# Varying a minibinder against a UspA domain protein

The target is a cyanobacterial protein containing a UspA (universal stress protein A) domain.

Target sequence: MSLFIGDRILVPLDFSQDSFNALDETLNYIKDPNKITVIHVLLPLESVDPGVIWSTLDDDTRQRNIKNTFYERYPKSLVDNLNLVVKIGNPSLEIVDYAKNNNIDLIVIASHGRTGLNRFLLGSVTEKVVRLAQCPVLVWRDYHQDIESP

Starting minibinder, 91 residues: SEYYKIKYIPPGQAPEGEEGDEEEGRLFRVTVKKVILYVRLASPNVFETIEAFIRAMVPEYSEEIIQEILRDVRKALEYMRQGWYVEITIN

In silico complex, binder last:
């Protein structure tokens, strides 16, 4: 039984626990990993501390490091033919553009990213993806973690 | 129903943060347990997408309950096309 309609599922990953949970649930429901594209978006180097720009860390190395980190957690033997994409840019825009340009049928995204500043609202990336994406967006929440604030 | 809830909000009374800044058109929001599905109201497959989602998330519900929920989804879509905001939450 498929949780999702269509053949192309996009799962944004920012390496937060919530984003891992969203990916793990997607993998549990999808029998064929080649239907899943995981996207991670790196901020441009010039948008980080200018003092870092002169380091030996470049975009190719950053992308390679992300891919290596991903496959340490999700060995290719477990996610055979899963598509992993690393982009550089604004997270919400790169996710929405990728979905449009690659005919993504469903985006599966966590309710919060790494900051988690407001537990009562969607994270800023997630909110923008919901508002801008042309395809359906499935937002995965961990309801039990949201009950700390009276 | 102890299985689901529906909230109808008349035109012009939508909750703050849900008002009119959506460039791609209006969204239908369906929540099942801890998962929220957002689908464009204008999508040609909006009902079929919602049905597949509901059936996947509550396979333990009887077909009779599922059909009751789906009847209300169809009604909600009609109301939303007329300017209402409708939220469906399934337990």
């Amino acid at each position: 039984m498929s949780l999702f309609i269509g053949d192309r599922i996009l799962v944004p990953l920012d390496f937060s626990q919530d984003s891992f949970n969203a990916l793990d649930e997607t993998l549990n429901y999808i029998k064929d990993p080649n239907k899943i594209t995981v996207i991670h978006v790196l901020l441009p180097l010039e948008s980080v501390d200018p003092g870092v720009i002169w380091s030996t860390l470049d975009d190719d190395t950053r992308q390679r490091n992300i891919k290596n980190t991903f496959y340490e957690r999700y060995p290719k033997s477990l996610v055979d033919n899963l598509n992993l994409v690393v982009k550089i840019g604004n997270p919400s825009l790169e996710i929405v553009d990728y979905a449009k340009n690659n005919n993504i049928d469903l985006i599966v995204i966590a309710s919060h990213g790494r900051t988690g500043l407001n537990r009562f609202l969607l994270g800023s990336v997630t909110e923008k993806v919901v508002r801008l994406a042309q395809c359906p967006v499935l937002v995965w929440r961990d309801y039990h973690q949201d009950i700390e604030s009276p | 129903s102890e299985y689901y809830k529906i909230k109808y909000i008349p035109p012009g009374q939508a909750p703050e943060g849900e008002e009119g800044d959506e460039e791609e058109g209006r969204l239908f929001r369906v929540t099942v347990k801890k998962v929220i599905l957002y689908v464009r109201l204008a999508s040609p497959n909006v009902f079929e997408t919602i049905e597949a989602f509901i059936r996947a998330m509550v396979p333990e519900y009887s077909e009779e309950i599922i059909q009751e929920i789906l009847r209300d989804v169809r009604k909600a879509l009609e109301y939303m096309r007329q300017g209402w905001y409708v939220e469906i939450t399934i337990n």

The site centers on the target strand from V137 to W140, flanked by loop residues P136 and R141. Nearby lie a helix carrying V130 and R131, and the target's N-terminal loop. All structures and outcomes here were computed, and none was measured experimentally.

Each trial mutated the current lead, initially the starting design, and only a predicted improvement was carried forward.

## Trial 1: E24S

Binder loop residue E24 grazed target R131, L132 and Q134. Compared with the current lead, E24S was predicted to roughly preserve affinity. Serine formed a hydrogen bond to the target backbone at R131, apparently with little net benefit.

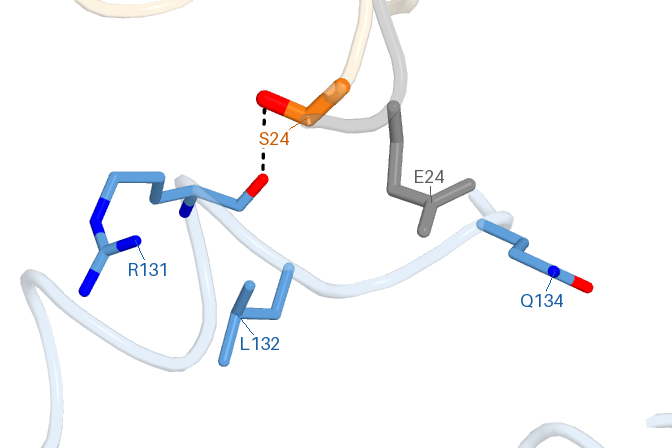
E24S near target R131, L132 and Q134, with the old side chain gray, the new one orange and target residues blue. Only one of the repeated predictions is pictured each time, with dashes for its possible hydrogen bonds; some don't hold up in repeat predictions, and the text doesn't count them.

## Trial 2: I36E/F53Y/R55W

In the binder's third strand, I36 paired its backbone with target V139 and rested against target R141. In the second helix, F53 touched target L138, while R55 had no stable partner. Together, the mutations lowered predicted affinity.

E36 kept its contacts and added a salt bridge to target R141, Y53 still met L138, and W55 remained unengaged. Burying more polar groups may have cost more than the salt bridge returned, though no mutation was tested alone.

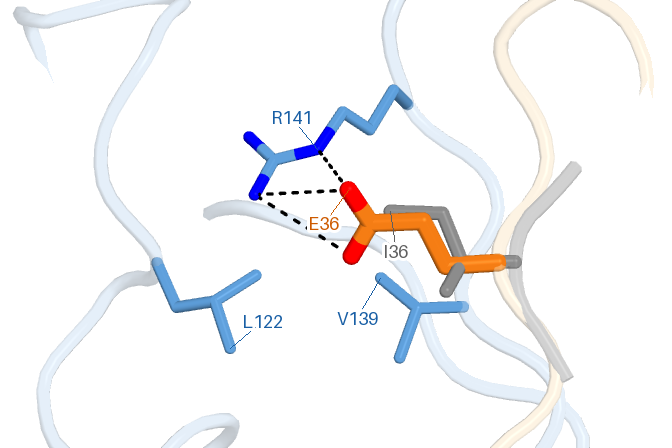
I36E beside target L122, V139 and R141.

## Trial 3: D21R/L37Q/T49M

D21, in the binder's first helix, formed a salt bridge with target R131. Strand residue L37 and helix residue T49 lay against target L138 and P136, respectively. When introduced together, the mutations had little effect on modelled binding.

Q37 and M49 retained their partners, while R21 lost the salt bridge, suggesting that this charge pair was dispensable.

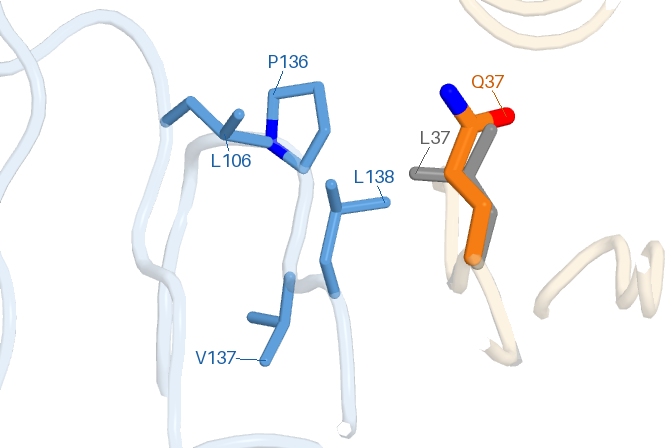
L37Q beside target L106, P136, V137 and L138.

## Trial 4: E19Q

E19, in the binder's first helix, made no lasting target contact. E19Q was predicted to leave affinity near that of the current lead. Glutamine found no partner either, which probably explains the tolerance.

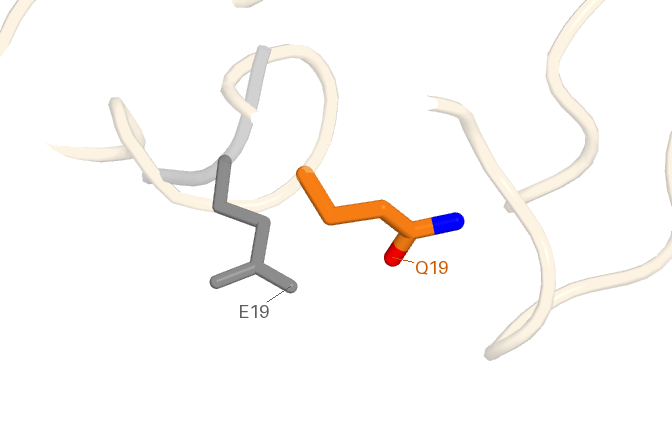
E19Q, with no target residue close enough to draw.

## Trial 5: E23S

Binder loop residue E23 had no consistent partner on the target. Changing it to serine kept computed affinity about the same. S23 was also unengaged, and binder L27 lost its packing against target V130 without evident cost.

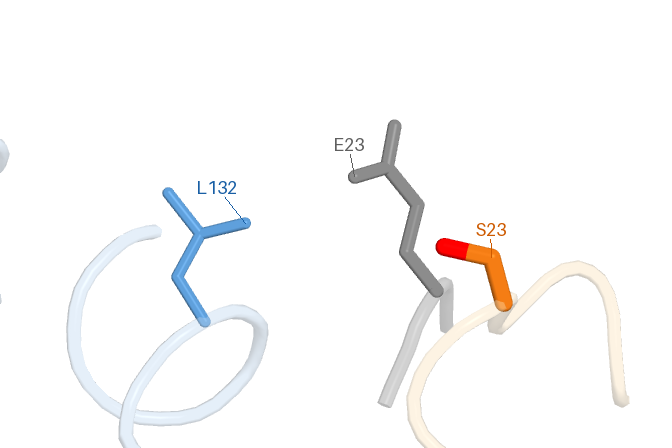
E23S near target L132.

## Trial 6: R40S

R40, in the binder's third strand, hydrogen-bonded to the target backbone at R131 and A133. When introduced into the binder, R40S impaired predicted binding.

Serine held neither bond. Elsewhere, binder T49 gained contact with target I5, and binder L37 left target L138. A long, positively charged donor probably suits this position because it can reach backbone carbonyls at the end of the target helix.

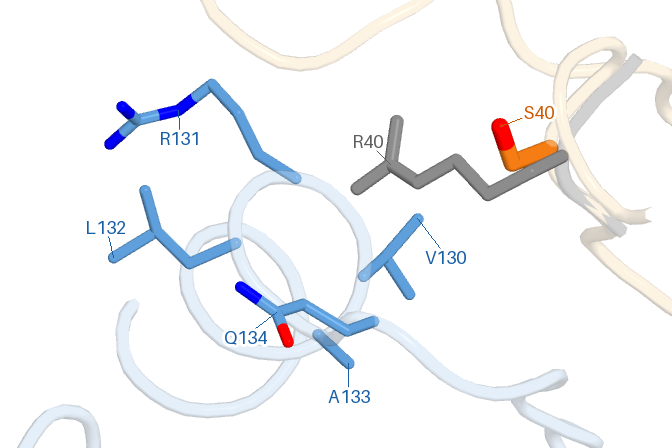
R40S beside target V130 through Q134.

## Trial 7: D21L

Leucine replaced D21, the binder helix residue paired with target R131. Relative to the current lead, D21L was predicted to enhance affinity, and it was carried forward.

The salt bridge disappeared and L21 made no persistent contact in this model, so the contacts do not explain the gain. Removing the negative charge may not suffice, since the combination containing D21R had been neutral.

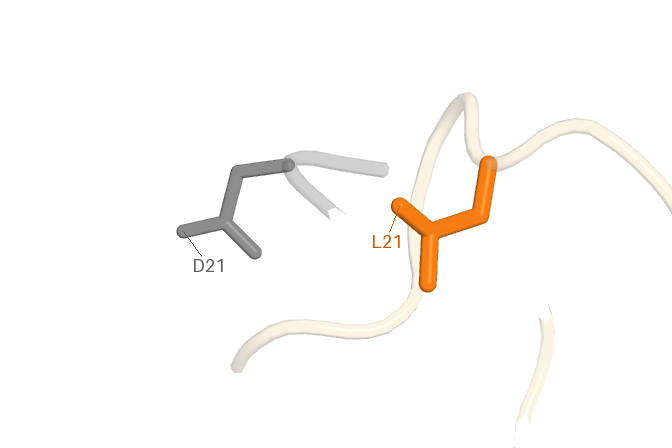
D21L, with the old binder overlaid on the new pose and no target residue near enough to draw.

## Trial 8: K33G

K33, in the loop before the binder's third strand, had no stable target contact. Glycine here left expected affinity essentially unchanged. Its backbone hydrogen-bonded to target R141, a gain perhaps offset by greater flexibility.

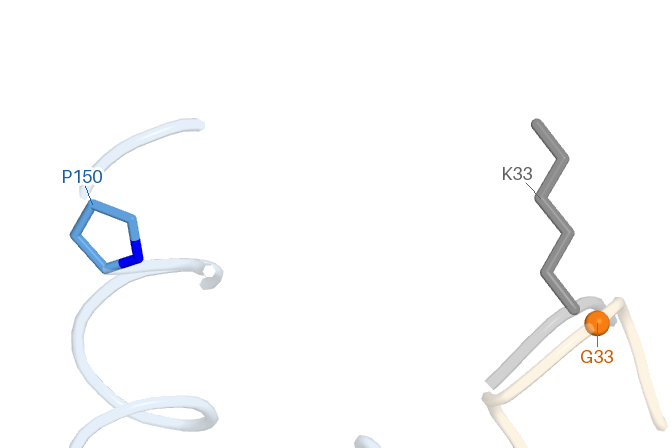
K33G near target P150.

## Trial 9: L27K/K33R

L27, in the binder's second strand, brushed target V130, while loop residue K33 was unengaged. Introducing the pair weakened modelled binding.

K27 hydrogen-bonded to the target backbone at V130 and A133, and R33 grazed target R141. Binder R40 lost both of its bonds to the target backbone and settled against target Q134. The lysine may have competed with R40 for the same site, although its effect was not isolated.

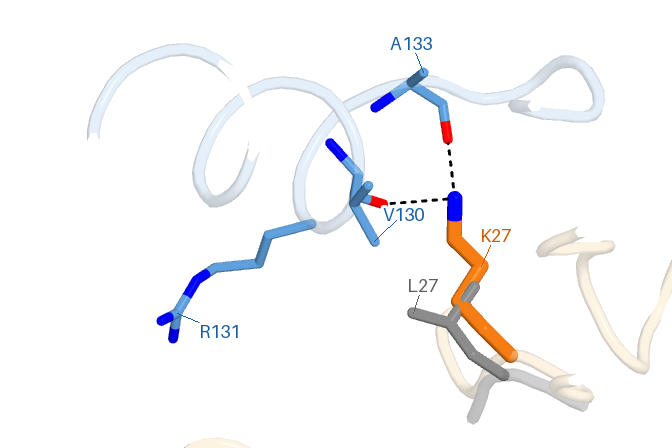
L27K beside target V130, R131 and A133.

## Trial 10: A52Y

A52, in the binder's second helix, lightly touched target S2, L3 and F4. Compared with the current lead, A52Y was predicted to reduce affinity.

Tyrosine reached target I5, but binder L37 and F53 lost their respective contacts with target L138 and F4. The bulky ring probably pushed neighboring surfaces apart.

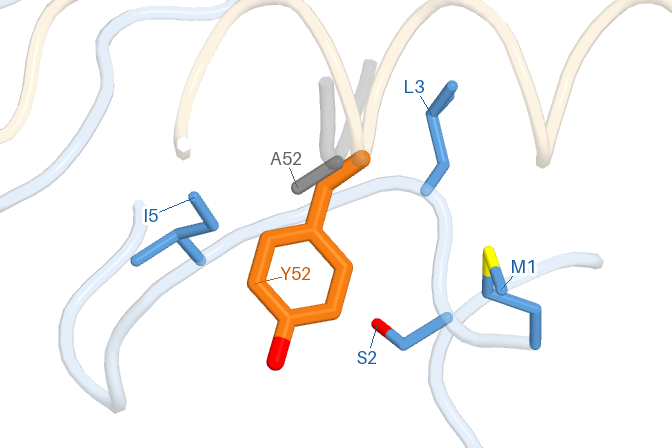
A52Y beside target M1, S2, L3 and I5.

## Trial 11: V35A/S43H

V35, in the binder's third strand, lay against target L138 and W140, while loop residue S43 had no regular partner. The pair raised predicted affinity and joined D21L in the current lead.

A35 kept only W140, and H43 met target P136. Binder R40, A52 and M57 also gained packing against target Q134, F4 and W140, respectively. The smaller alanine may have let the helix settle closer while histidine extended the interface, but neither can be credited alone.

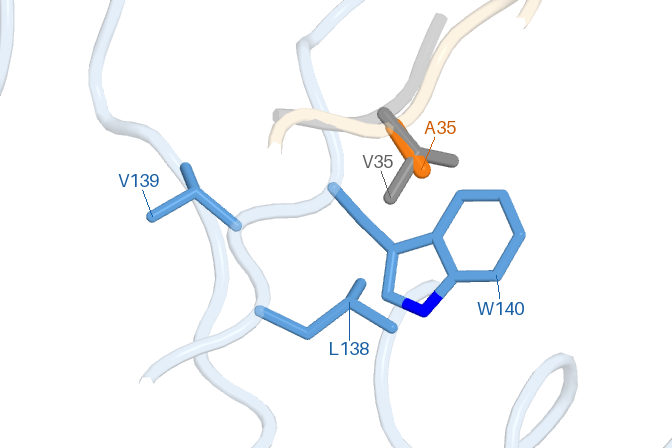
V35A beside target L138, V139 and W140.

## Trial 12: L21Q/Y38Q

Binder helix residue L21 now rested against target R131. Y38, in the third strand, covered target V130 and V139 and paired its backbone with target V137. When introduced together, the glutamines impaired computed binding.

Q21 made no lasting contact, and Q38 lost V139 while keeping its other partners. Reduced hydrophobic packing at either position could account for the decline.

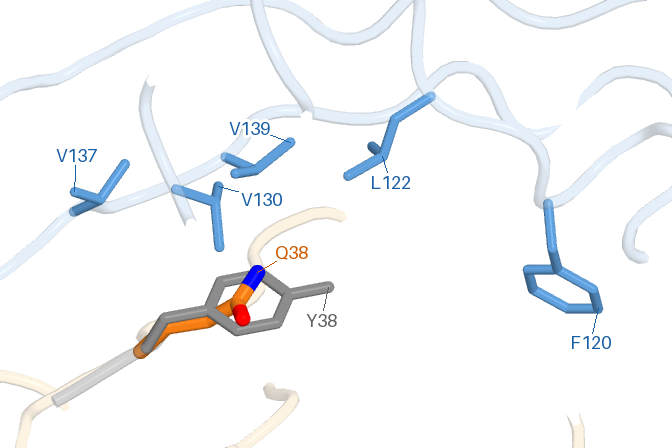
Y38Q among target F120, L122, V130, V137 and V139.

## Trial 13: A35S/Y38E

Along the binder's third strand, A35 touched target W140, and Y38 spanned target V130 and V139. Against the current lead, A35S/Y38E was predicted to reduce affinity sharply.

S35 retained W140, but E38 lost V139. Binder K34 also lost its backbone bond to target R141, and the contacts of binder R40 and H43 rearranged. Placing a charge on a hydrophobic patch was probably costlier than placing glutamine there, though serine may have contributed.

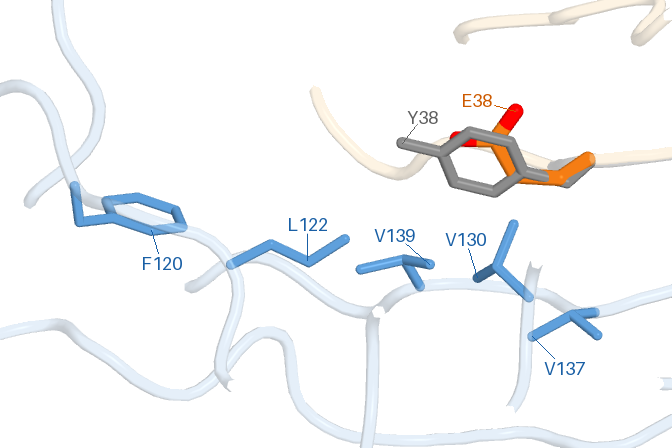
Y38E among target F120, L122, V130, V137 and V139.

## Trial 14: I36L/R40D

In the same binder strand, I36 contacted target V139 and R141, while R40 bonded to target R131 and A133 and leaned on Q134. These mutations lowered expected affinity.

L36 kept its backbone pairing but lost R141, and D40 disengaged. A new salt bridge between binder E23 and target R131 did not compensate. Aspartate cannot donate hydrogen bonds to carbonyls, so it is a plausible cause, consistent with R40S, although I36L may also have mattered.

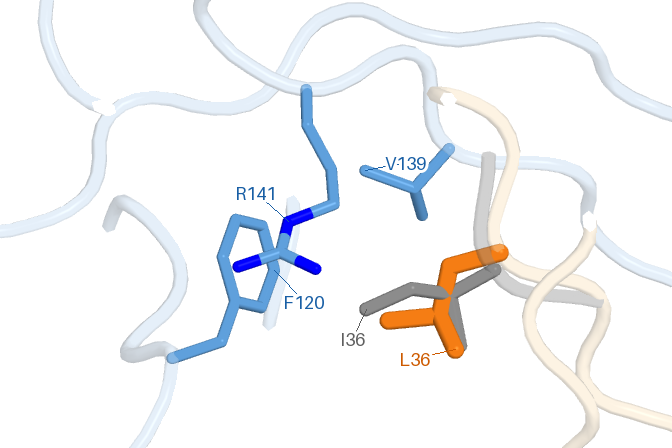
I36L beside target F120, V139 and R141.

## Trial 15: G17E/K34N/R40K

G17, in the binder's first helix, had no stable partner. Loop residue K34 touched target W140 and Y143 and paired its backbone with R141, while binder R40 held target R131, A133 and Q134. Introducing all three mutations had little effect on predicted binding.

E17 approached the like-charged target E127, and N34 lost only Y143. K40 retained the bond to target R131, suggesting that lysine can partly stand in for arginine.

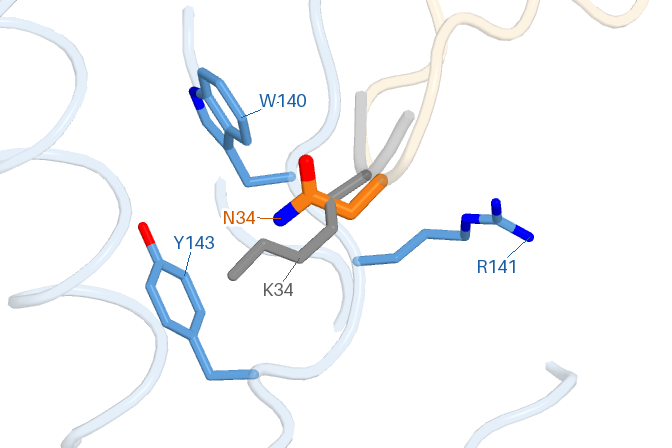
K34N beside target W140, R141 and Y143.

## Trial 16: G17E/F28V/K33G

Binder helix residue G17 and second-strand residue F28 lacked lasting target contacts, and loop residue K33 skimmed target R141. Compared with the current lead, this combination was predicted to enhance affinity, and it was kept.

The mutated residues gained no contacts, but binder L21 packed against target E127, and binder R40 exchanged its Q134 contact for a bond to the target backbone at V130. An indirect shift in pose seems plausible, though the responsible mutation is unclear.

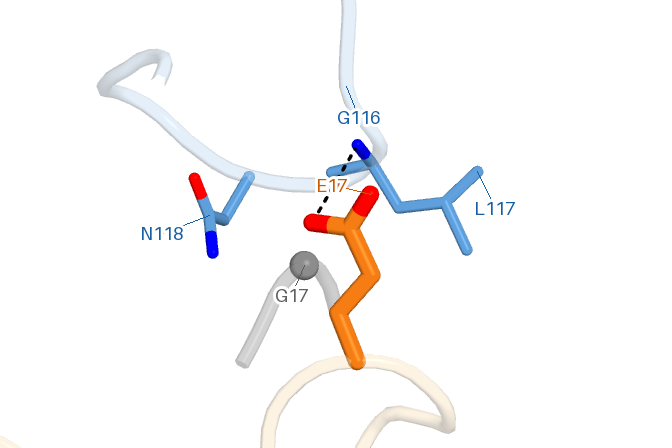
G17E near target G116, L117 and N118, with the old binder overlaid on the new pose.

## The resulting design: G17E/D21L/F28V/K33G/V35A/S43H

The best design combined the mutations of trials 7, 11 and 16. It was predicted to bind far better than the start, with a confidently modelled interface.

Final sequence: SEYYKIKYIPPGQAPEEEEGLEEEGRLVRVTVGKAILYVRLAHPNVFETIEAFIRAMVPEYSEEIIQEILRDVRKALEYMRQGWYVEITIN

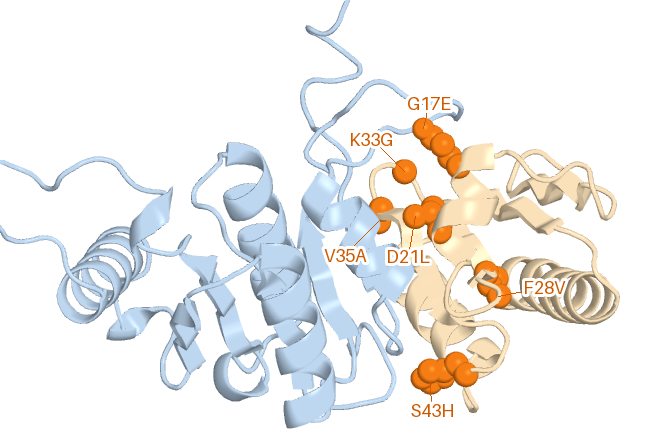
The whole final complex, with the target pale blue, the binder pale orange and side chains that differ from the start as orange spheres.

## What this target wants from a binder

The predictions favor a binder that pairs with the target's strand, with backbone bonds from binder positions 34, 36 and 38 to target R141, V139 and V137. They favor a large hydrophobic ring at binder position 38, where tyrosine covered target V130 and V139. Position 40 suits a long, positive donor that reaches the backbone at the end of the target helix.

Around this core, the favored binder placed I36 against target R141, F53 against L138, A35 and M57 against W140, and V39, H43 and T49 against P136. Leucine was preferred at binder position 21, where it ultimately met target L122, E127 and V130.

The predictions argue against a short side chain at binder position 40 or a bulky one at 52. With less certainty, because the mutations came in combinations, they also disfavor glutamine or glutamate at 38 and lysine at 27. An added salt bridge or hydrogen bond was not enough by itself to improve predicted binding.